The target is UPF0231 protein CAG55_06610, from Vibrio.

Target sequence: MEYQFIRNTLLGQYSVRCEMGFEVIARWLQDEIAAECTKIDQVMHLIKLAQQQPNQEQYLVGQEISLLIQGDEVTIQENILLQEQELLSDEAFGFYDCESFAQCGLDDFQQLLVGWRKFVTER

Starting antibody Fv, with each chain numbered sequentially: VH: EVQLVQSGAEVKKPGESLRISCKGSGYTFTSYDIEWVRQMPGKGLEWMGDIRPSKSQITYSPSFQGHVTISADKSISTAYLQWSSLKASDTAMYYCARGMRIGRQIMQYWGQGTLVTVSS VL: DIVMTQTPLSLPVTPGEPASISCKSSQSSLENPQLLQRLTWYLQKPGQSPQLLIYWASRRASGVPDRFSGSGSGTDFTLKISRVEAEDVGVYYCQNSLNNLVTFGQGTKLEIK

Computed backbone of the complex, before any changes:
Amino acid sequence: MEYQFIRNTLLGQYSVRCEMGFEVIARWLQDEIAAECTKIDQVMHLIKLAQQQPNQEQYLVGQEISLLIQGDEVTIQENILLQEQELLSDEAFGFYDCESFAQCGLDDFQQLLVGWRKFVTER
Amino acid sequence: EVQLVQSGAEVKKPGESLRISCKGSGYTFTSYDIEWVRQMPGKGLEWMGDIRPSKSQITYSPSFQGHVTISADKSISTAYLQWSSLKASDTAMYYCARGMRIGRQIMQYWGQGTLVTVSS
Amino acid sequence: DIVMTQTPLSLPVTPGEPASISCKSSQSSLENPQLLQRLTWYLQKPGQSPQLLIYWASRRASGVPDRFSGSGSGTDFTLKISRVEAEDVGVYYCQNSLNNLVTFGQGTKLEIK
């Protein structure tokens, strides 16, 4: 997963650009987490719990986009897809809008969060 | 349509073995957890444990660990709850439920229940 | 383990009036924020299996009328029914699923008086 962090000096905001297929991860990071260090630290804690206890589900519900960690697999998906959960499966990935659902490895996700924390806390 | 159909009511004597079943349909069975819940007569709900069928990953409530066995057969989309030696105190209604995708222990769909009566 | 304590245990209500059910956890969501998203409500109508009402503390399950709402923070979580109807009779359970362990409250029996 490739990504770029962007500082918008005119609006005083941060943004993320991800490669095609991972746009929802960029939206989640920008809109649900933003530059709030308490939320970043909460996500980092969930990552550590998932590494220590891979049999336990870890998740964080956002307003529109939620995080799920199962073993070493991370899922970011829009909450509206939960109402159609029986249509969403690992096999159905190709039929759904990649802007509403994405998966990546836990190590890659951890690197993303570490990088984001550094980016939003350094000037 | 998601459905969970449980095996029929059982009347047993103390010391007998029993296995009850919960068959899932209308969804990908291996993608969701099956929860087991006990309700003793006139009492509330008690969680017994769950299984993720794809990985045979089982979690037991501390109150039930060692007292029941949870299992599944992926080939027929069926989860099981089993006792090796029933006690009169096992008389209860037993529900299976399917969890949500995010929040695997949030019980979105429920079976009709299996009444187990254990009496001398 | 987290203990979930429901009050009241019995709730007689006149049709058309509001109802409120409390569920108190033994752990605070201020110390463990995950609890805010591990709180679930069920209704068991007489002679039926339980059914999901509210998940993630405040989200209504599919088909649940908007007169039902869930809220909470800290140790205190609340299910509200803005206008009770006869079909709302049954036993309401809160559930916590923190740390991969499920615990239910004792139940609140809602009755029409």
């Amino acid at each position: 997963m490739e990504y770029q962090f962007i500082r918008n000096t005119l609006l005083g905001q941060y943004s993320v650009r991800c490669e095609m297929g991972f746009e929802v991860i960029a939206r989640w990071l920008q809109d649900e987490i933003a530059a709030e260090c308490t939320k970043i630290d909460q996500v980092m804690h969930l990552i550590k719990l998932a590494q220590q206890q891979p049999n336990q589900e870890q998740y964080l519900v956002g307003q529109e986009i939620s995080l799920l960690i199962q073993g070493d697999e991370v899922t970011i998906q829009e909450n509206i897809l939960l109402q159609e959960q029986e249509l969403l499966s690992d096999e159905a990935f190709g039929f759904y809008d990649c802007e509403s659902f994405a998966q990546c490895g836990l190590d890659d996700f951890q690197q993303l969060l570490v990088g984001w924390r550094k980016f939003v806390t350094e000037r | 349509e998601v459905q969970l159909v449980q095996s029929g009511a059982e009347v047993k004597k103390p010391g007998e073995s029993l296995r009850i079943s919960c068959k899932g349909s209308g969804y990908t069975f291996t993608s969701y957890d099956i929860e087991w819940v006990r309700q003793m007569p006139g009492k509330g709900l008690e969680w017994m444990g769950d299984i993720r069928p794809s990985k045979s990953q089982i979690t037991y409530s501390p109150s039930f660990q060692g007292h029941v066995t949870i299992s599944a057969d992926k080939s027929i989309s069926t989860a099981y709850l089993q006792w090796s030696s029933l006690k009169a105190s096992d008389t209860a209604m037993y529900y299976c439920a399917r969890g949500m995708r995010i929040g695997r222990q949030i019980m979105q769909y429920w079976g009709q229940g299996t009444l187990v009566t254990v009496s001398s | 383990d987290i203990v979930m304590t429901q009050t009241p245990l019995s709730l007689p209500v006149t049709p058309g009036e509001p109802a409120s059910i409390s569920c108190k956890s033994s752990q605070s969501s201020l110390e463990n924020p995950q609890l805010l998203q591990r709180l679930t409500w069920y209704l068991q109508k007489p002679g039926q299996s339980p059914q999901l009402l509210i998940y993630w503390a405040s989200r209504r399950a599919s088909g649940v009328p908007d007169r039902f709402s869930g809220s909470g923070s800290g140790t205190d979580f609340t299910l509200k029914i803005s206008r009770v109807e006869a079909e709302d009779v049954g036993v309401y359970y809160c559930q916590n699923s923190l740390n991969n362990l499920v615990t239910f409250g004792q139940g609140t029996k809602l009755e029409i008086k």

All structures and binding effects here are inferred by computation, not observed in experiments.

## Round 1

Problem: What does light p.Leu39Phe do in CDR-L1?

Solution: It is predicted to strengthen binding and becomes the incumbent. Neither side chain keeps steady contact with the target, so the contacts leave the gain unexplained.

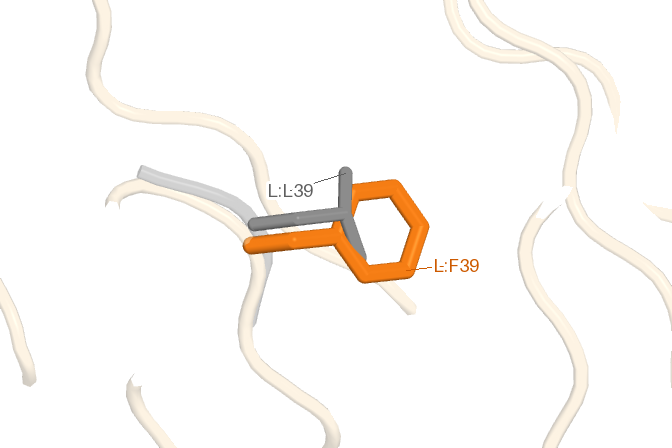
Light p.Leu39Phe, with no target residue near enough to draw; close-ups show old side chains gray, new ones orange and target residues blue. These views use one predicted model apiece and draw its polar contacts as dashes; the text goes by what most predictions agree on, which may be fewer bonds.

## Round 2

Problem: How does the neighboring light p.Arg38Ile fare?

Solution: The variant is far less likely to bind, by the model, and is dropped. Arginine lies against target Tyr59, whereas with isoleucine the antibody cannot be placed reliably. Branching close to the backbone may fit poorly here.

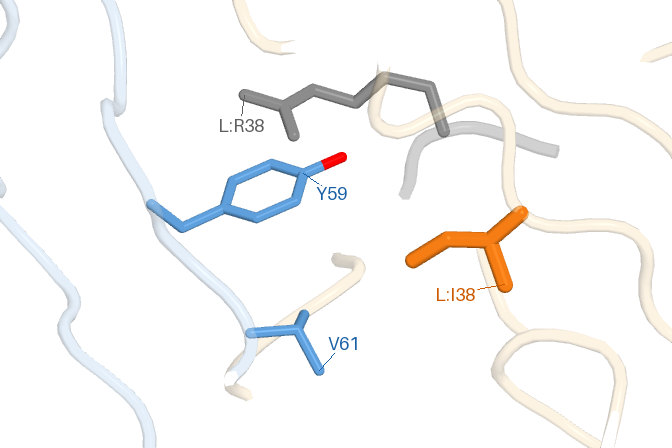
Light p.Arg38Ile with target Tyr59 and Val61.

## Round 3

Problem: What follows from heavy p.Asp33Tyr in CDR-H1?

Solution: This mutation is expected to help and is kept. Aspartate has no steady partner, while tyrosine grazes target Gln70. Heavy Arg104 gains a hydrogen bond to the target Asn55 backbone, the light Asn99 backbone bonds to target Gln56, and light Asn100 meets target Glu57. Exchanging an acid for a ring may settle the surrounding loops against this acidic target.

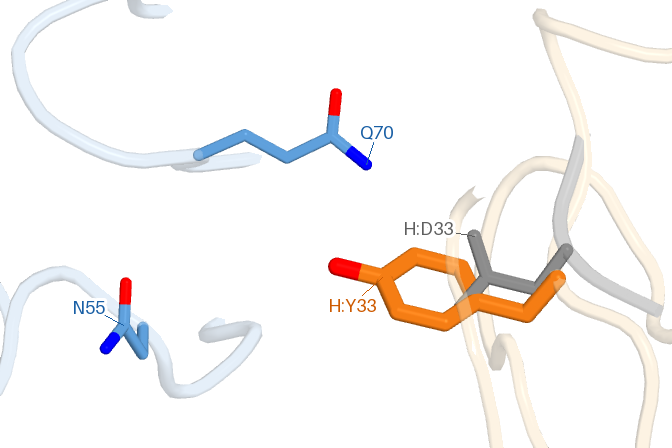
Heavy p.Asp33Tyr with target Asn55 and Gln70.

## Round 4

Problem: Does heavy p.Ile106Thr in CDR-H3 change the prediction?

Solution: Predicted binding is about the same, so the incumbent stays. The smaller, polar threonine gives up a faint contact with target Tyr59. Heavy Gln108 gains a hydrogen bond to the target Leu82 backbone while light Arg59 loses one to the target Gln63 backbone, perhaps an even trade.

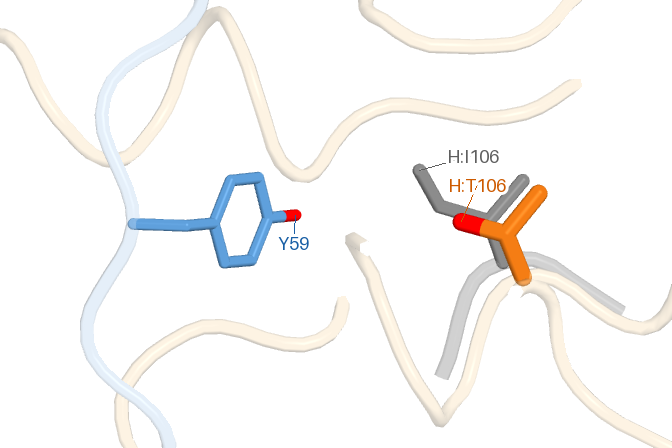
Heavy p.Ile106Thr with target Tyr59.

## Round 5

Problem: What happens when heavy p.Gly103Leu joins light p.Gln37Val and p.Trp56Lys?

Solution: The combination is predicted to weaken binding greatly and is discarded. No dependable complex emerges. In the incumbent, the heavy Gly103 backbone bonds to target Glu57, light Gln37 bonds to target Tyr59 and Val61, and light Trp56 covers target Val61 and Leu82. Crowding, loss of the amide or a charge on a hydrophobic patch could each be responsible.

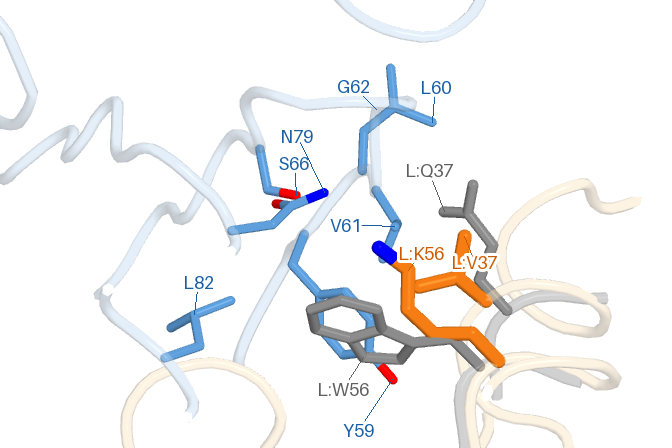
Light p.Trp56Lys and p.Gln37Val, laid onto the earlier pose, with target residues including Tyr59, Val61 and Leu82.

## Round 6

Problem: How do heavy p.Tyr32Met and p.Arg101His perform with light p.Asn99Thr?

Solution: This design is expected to be a weaker binder and is set aside. Heavy position 32 has no steady contact either way. Heavy His101 trades arginine's hydrogen bond to target Gln70 for glancing contacts, and light Thr99 only brushes target Gln56, without the earlier backbone bond. These and other losses may outweigh a new contact between heavy Ile102 and target Gln77, but no single mutation can be blamed.

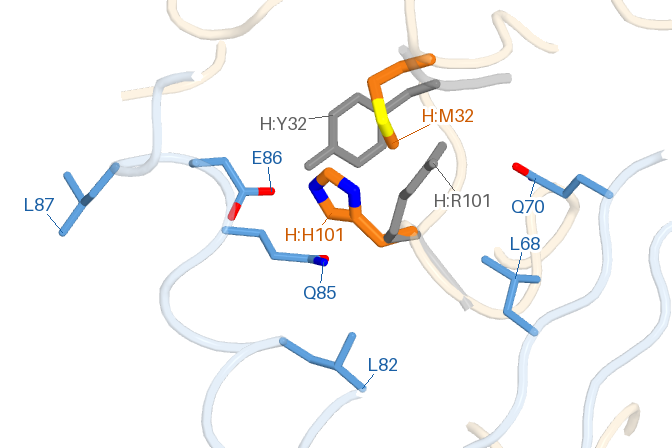
Heavy p.Arg101His and p.Tyr32Met with target residues including Leu68, Gln70, Leu82 and Gln85.

## Round 7

Problem: What comes of heavy p.Ile106Phe with light p.Arg38Gly and p.Tyr55Ile?

Solution: Together they are expected to hurt badly, and the incumbent stands. The model finds no trustworthy arrangement. Glycine removes the side chain lying against target Tyr59, isoleucine cannot make the framework tyrosine's hydrogen bond to target Gln83, and phenylalanine adds bulk near target Tyr59. Their separate effects are unknown.

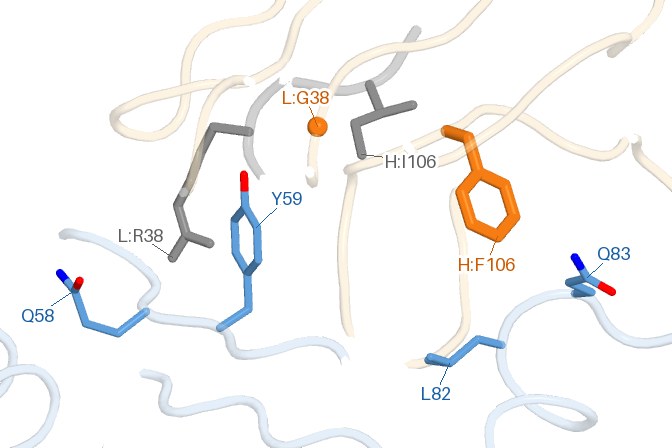
Light p.Arg38Gly and heavy p.Ile106Phe with target Gln58, Tyr59, Leu82 and Gln83.

## Round 8

Problem: Where do heavy p.Arg101Lys and p.Gly103Arg, plus light p.Pro33Gly, lead?

Solution: By the model, this variant is much less likely to bind, and it is rejected. Its placement is uncertain. Lysine keeps the charge but may miss arginine's bond to target Gln70, and a long side chain at heavy 103 may disrupt the backbone bond to target Glu57. Replacing the proline, which skims target Gln42, could also loosen CDR-L1.

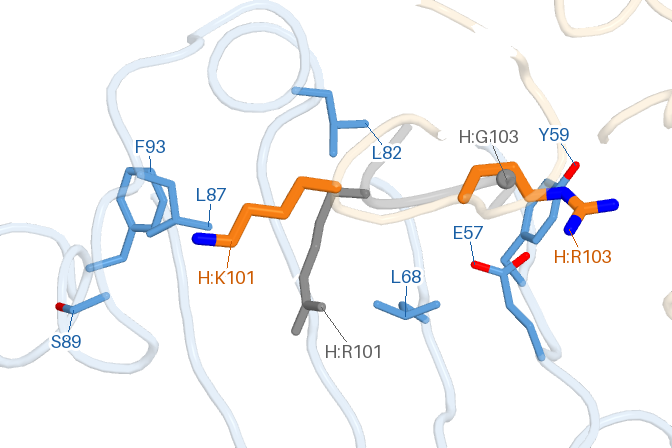
Heavy p.Arg101Lys and p.Gly103Arg, laid onto the earlier pose, with target residues including Glu57, Tyr59 and Leu68.

## Round 9

Problem: What about heavy p.Arg101Phe and p.Gly103Glu with light p.Tyr55Gln?

Solution: A far weaker binder is expected, so none is kept. The complex is again unresolved. These mutations alter the residues bonding to target Gln70, Glu57 and Gln83, respectively, and glutamate may repel target Glu57. Every replacement of heavy Gly103 so far accompanies a large predicted loss, though always alongside other mutations.

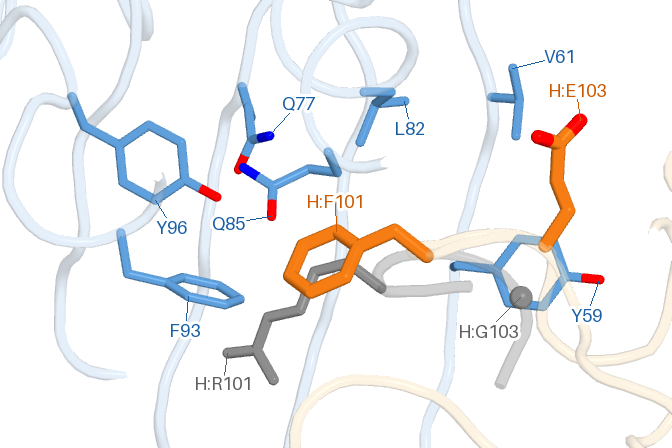
Heavy p.Arg101Phe and p.Gly103Glu with target residues including Tyr59, Val61, Gln77 and Leu82.

## Round 10

Problem: How do light p.Phe39Gln, p.Arg59Tyr and p.Asn100Ser act together?

Solution: The trio is predicted to strengthen binding and becomes the incumbent. Light Gln39 makes no steady contact. Light Tyr59 gives up arginine's hydrogen bonds to the backbone of target Gly62 and Gln63, merely grazing target Val61 and Gly62. Light Ser100 keeps the contact with target Gln56 and the bond to the target Glu57 backbone. Contacts are mostly lost, so they do not explain the gain, which belongs to the whole set.

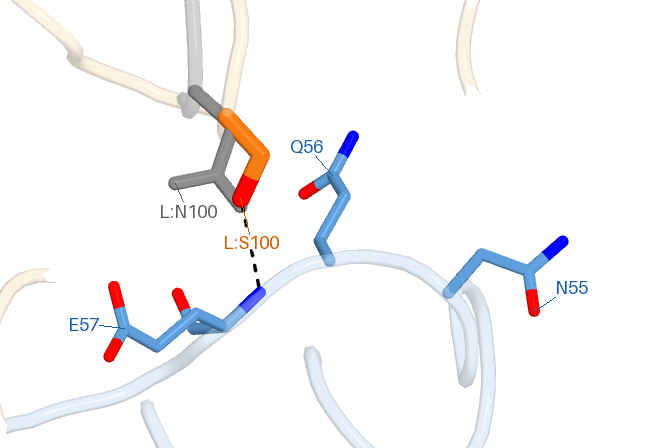
Light p.Asn100Ser with target Asn55, Gln56 and Glu57.

## Round 11

Problem: What is the effect of light p.Arg38Leu?

Solution: It is expected neither to help nor to hurt, and arginine stays. Leucine still rests against target Tyr59 but cannot bond to its backbone; light Gln37 picks up such a bond. The charge thus seems dispensable, and the contrast with isoleucine points to shape, although that mutation was made in an earlier design.

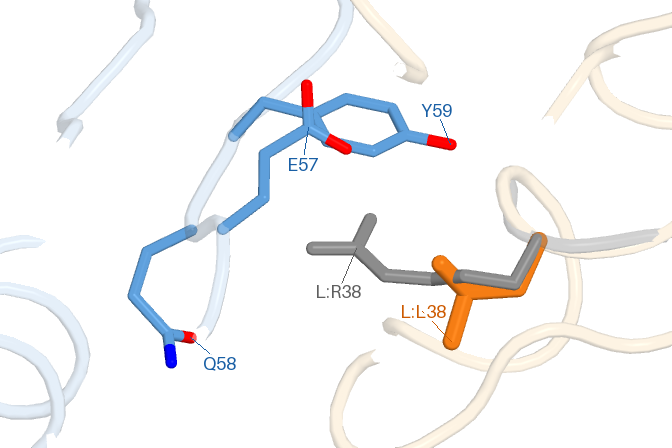
Light p.Arg38Leu with target Glu57, Gln58 and Tyr59.

## Round 12

Problem: Does light p.Ser62Gln in CDR-L2 matter?

Solution: The variant is about as likely to bind, by the model, and is not adopted. Neither residue engages the target steadily. Light Tyr59 settles against target Val61, while heavy Arg101 loses its bond to target Gln70.

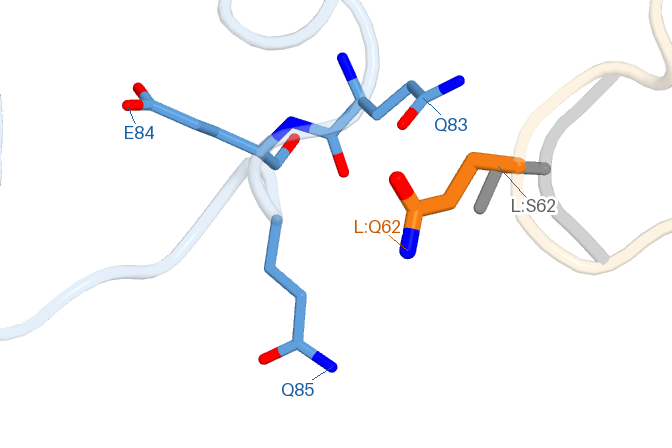
Light p.Ser62Gln with target Gln83, Glu84 and Gln85.

## Round 13

Problem: How does the design respond to heavy p.Tyr33Glu?

Solution: The mutation is predicted to weaken binding sharply and is dropped. The slight contact with target Gln70 disappears, as do hydrogen bonds from heavy Gln57, heavy Arg101 and light Arg38 to target Asn55, Gln70 and Tyr59, respectively. As with the original aspartate, an acid here seems to unsettle the wider interface.

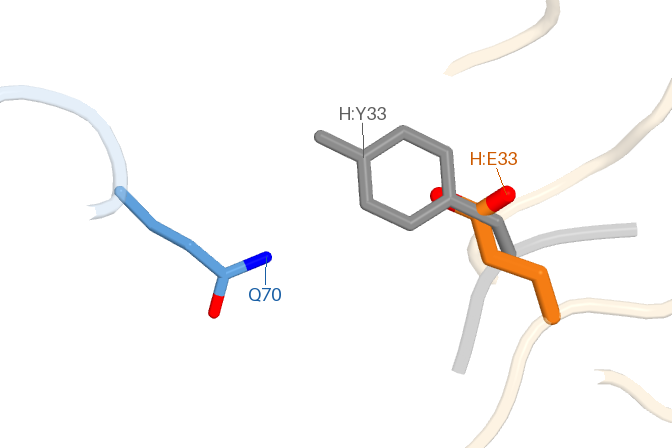
Heavy p.Tyr33Glu with target Gln70.

## Round 14

Problem: What does light p.Trp56Tyr do in CDR-L2?

Solution: Little change in binding is expected, and tryptophan remains. Tyrosine still covers target Tyr59 and Val61 but no longer reaches target Leu82. A smaller aromatic ring appears sufficient for this hydrophobic patch.

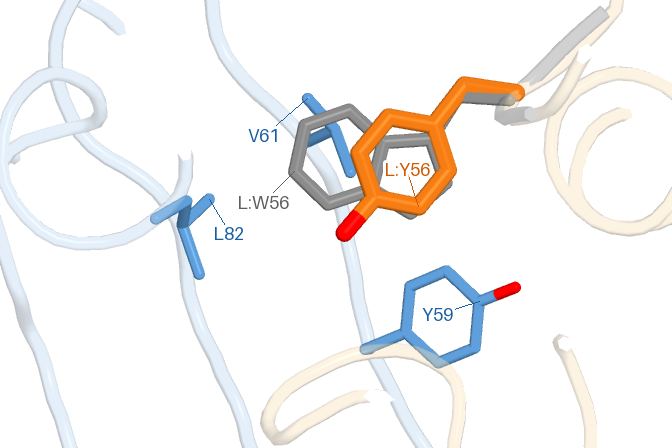
Light p.Trp56Tyr with target Tyr59, Val61 and Leu82.

## Round 15

Problem: And light p.Trp56Val?

Solution: This is expected to be a much weaker binder and is discarded. Valine holds only target Val61, and the antibody shifts. Despite new contacts elsewhere, heavy Gln57 leaves target Asn55 and heavy Arg101 loses its bond to target Gln70. Hydrophobicity alone seems insufficient without a ring broad enough to reach target Tyr59.

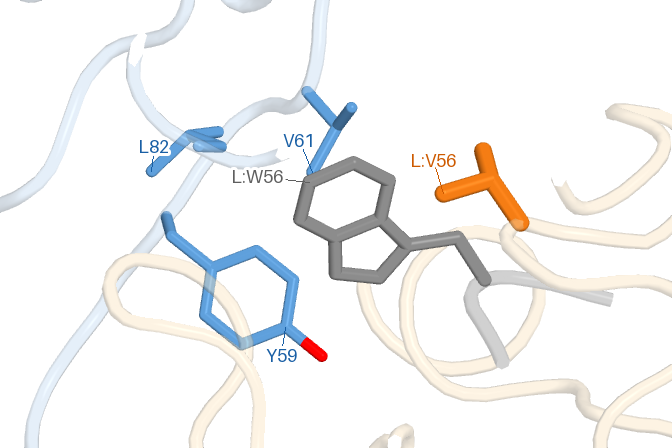
Light p.Trp56Val with target Tyr59, Val61 and Leu82.

## Round 16

Problem: What results from heavy p.Tyr33Phe?

Solution: Predicted binding is essentially unchanged, so tyrosine stays. Phenylalanine also grazes target Gln70, although heavy Arg101 loses its bond to that residue. The ring appears to matter more than the hydroxyl.

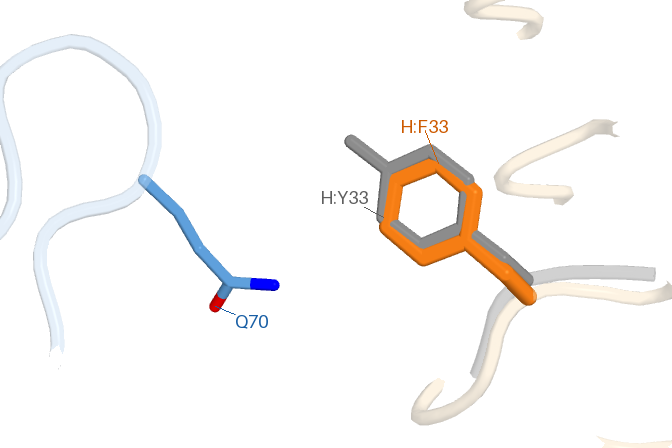
Heavy p.Tyr33Phe with target Gln70.

## What the predictions favor

The best design is the incumbent from round 10, carrying heavy p.Asp33Tyr and light p.Leu39Gln, p.Arg59Tyr and p.Asn100Ser. It is expected to be a far stronger binder than the start, and its interface is modelled with confidence.

Final sequence: VH: EVQLVQSGAEVKKPGESLRISCKGSGYTFTSYYIEWVRQMPGKGLEWMGDIRPSKSQITYSPSFQGHVTISADKSISTAYLQWSSLKASDTAMYYCARGMRIGRQIMQYWGQGTLVTVSS VL: DIVMTQTPLSLPVTPGEPASISCKSSQSSLENPQLLQRQTWYLQKPGQSPQLLIYWASYRASGVPDRFSGSGSGTDFTLKISRVEAEDVGVYYCQNSLNSLVTFGQGTKLEIK

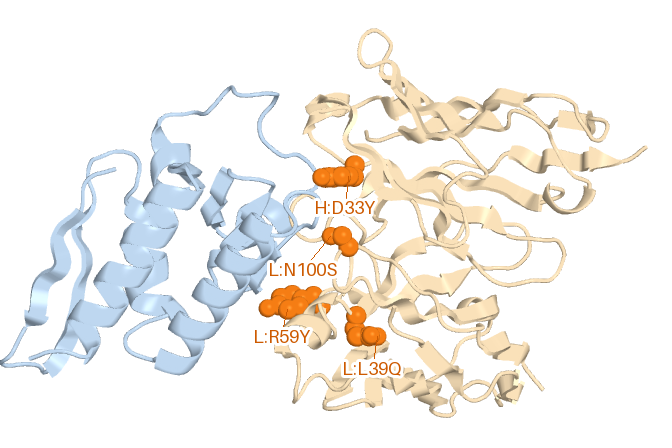
The final complex, with the target pale blue, the binder pale orange and side chains that differ from the start as orange spheres.

The predictions favor covering the target's hydrophobic strand surface at Tyr59, Val61 and Leu68, along with helical Leu82. Heavy Ile102, never varied, lies on this patch. Light 56 suits an aromatic ring, tryptophan or tyrosine, and light 38 accepts arginine or leucine against target Tyr59.

Hydrogen bonds, many involving backbone atoms, secure the target stretch from Asn55 to Val61. They come from heavy Gln57, Gly103 and Arg104 and light Gln37, Arg38, Asn99 and Ser100. Heavy 33, near target Gln70, favors an aromatic side chain, while the bond from heavy Arg101 to that residue can be lost at little predicted cost.

The model argues against acids at heavy 33, isoleucine at light 38 and valine at light 56. Keeping heavy Gly103 and Arg101 and light Gln37 and Tyr55 is also prudent, although their replacements were tested only in combination.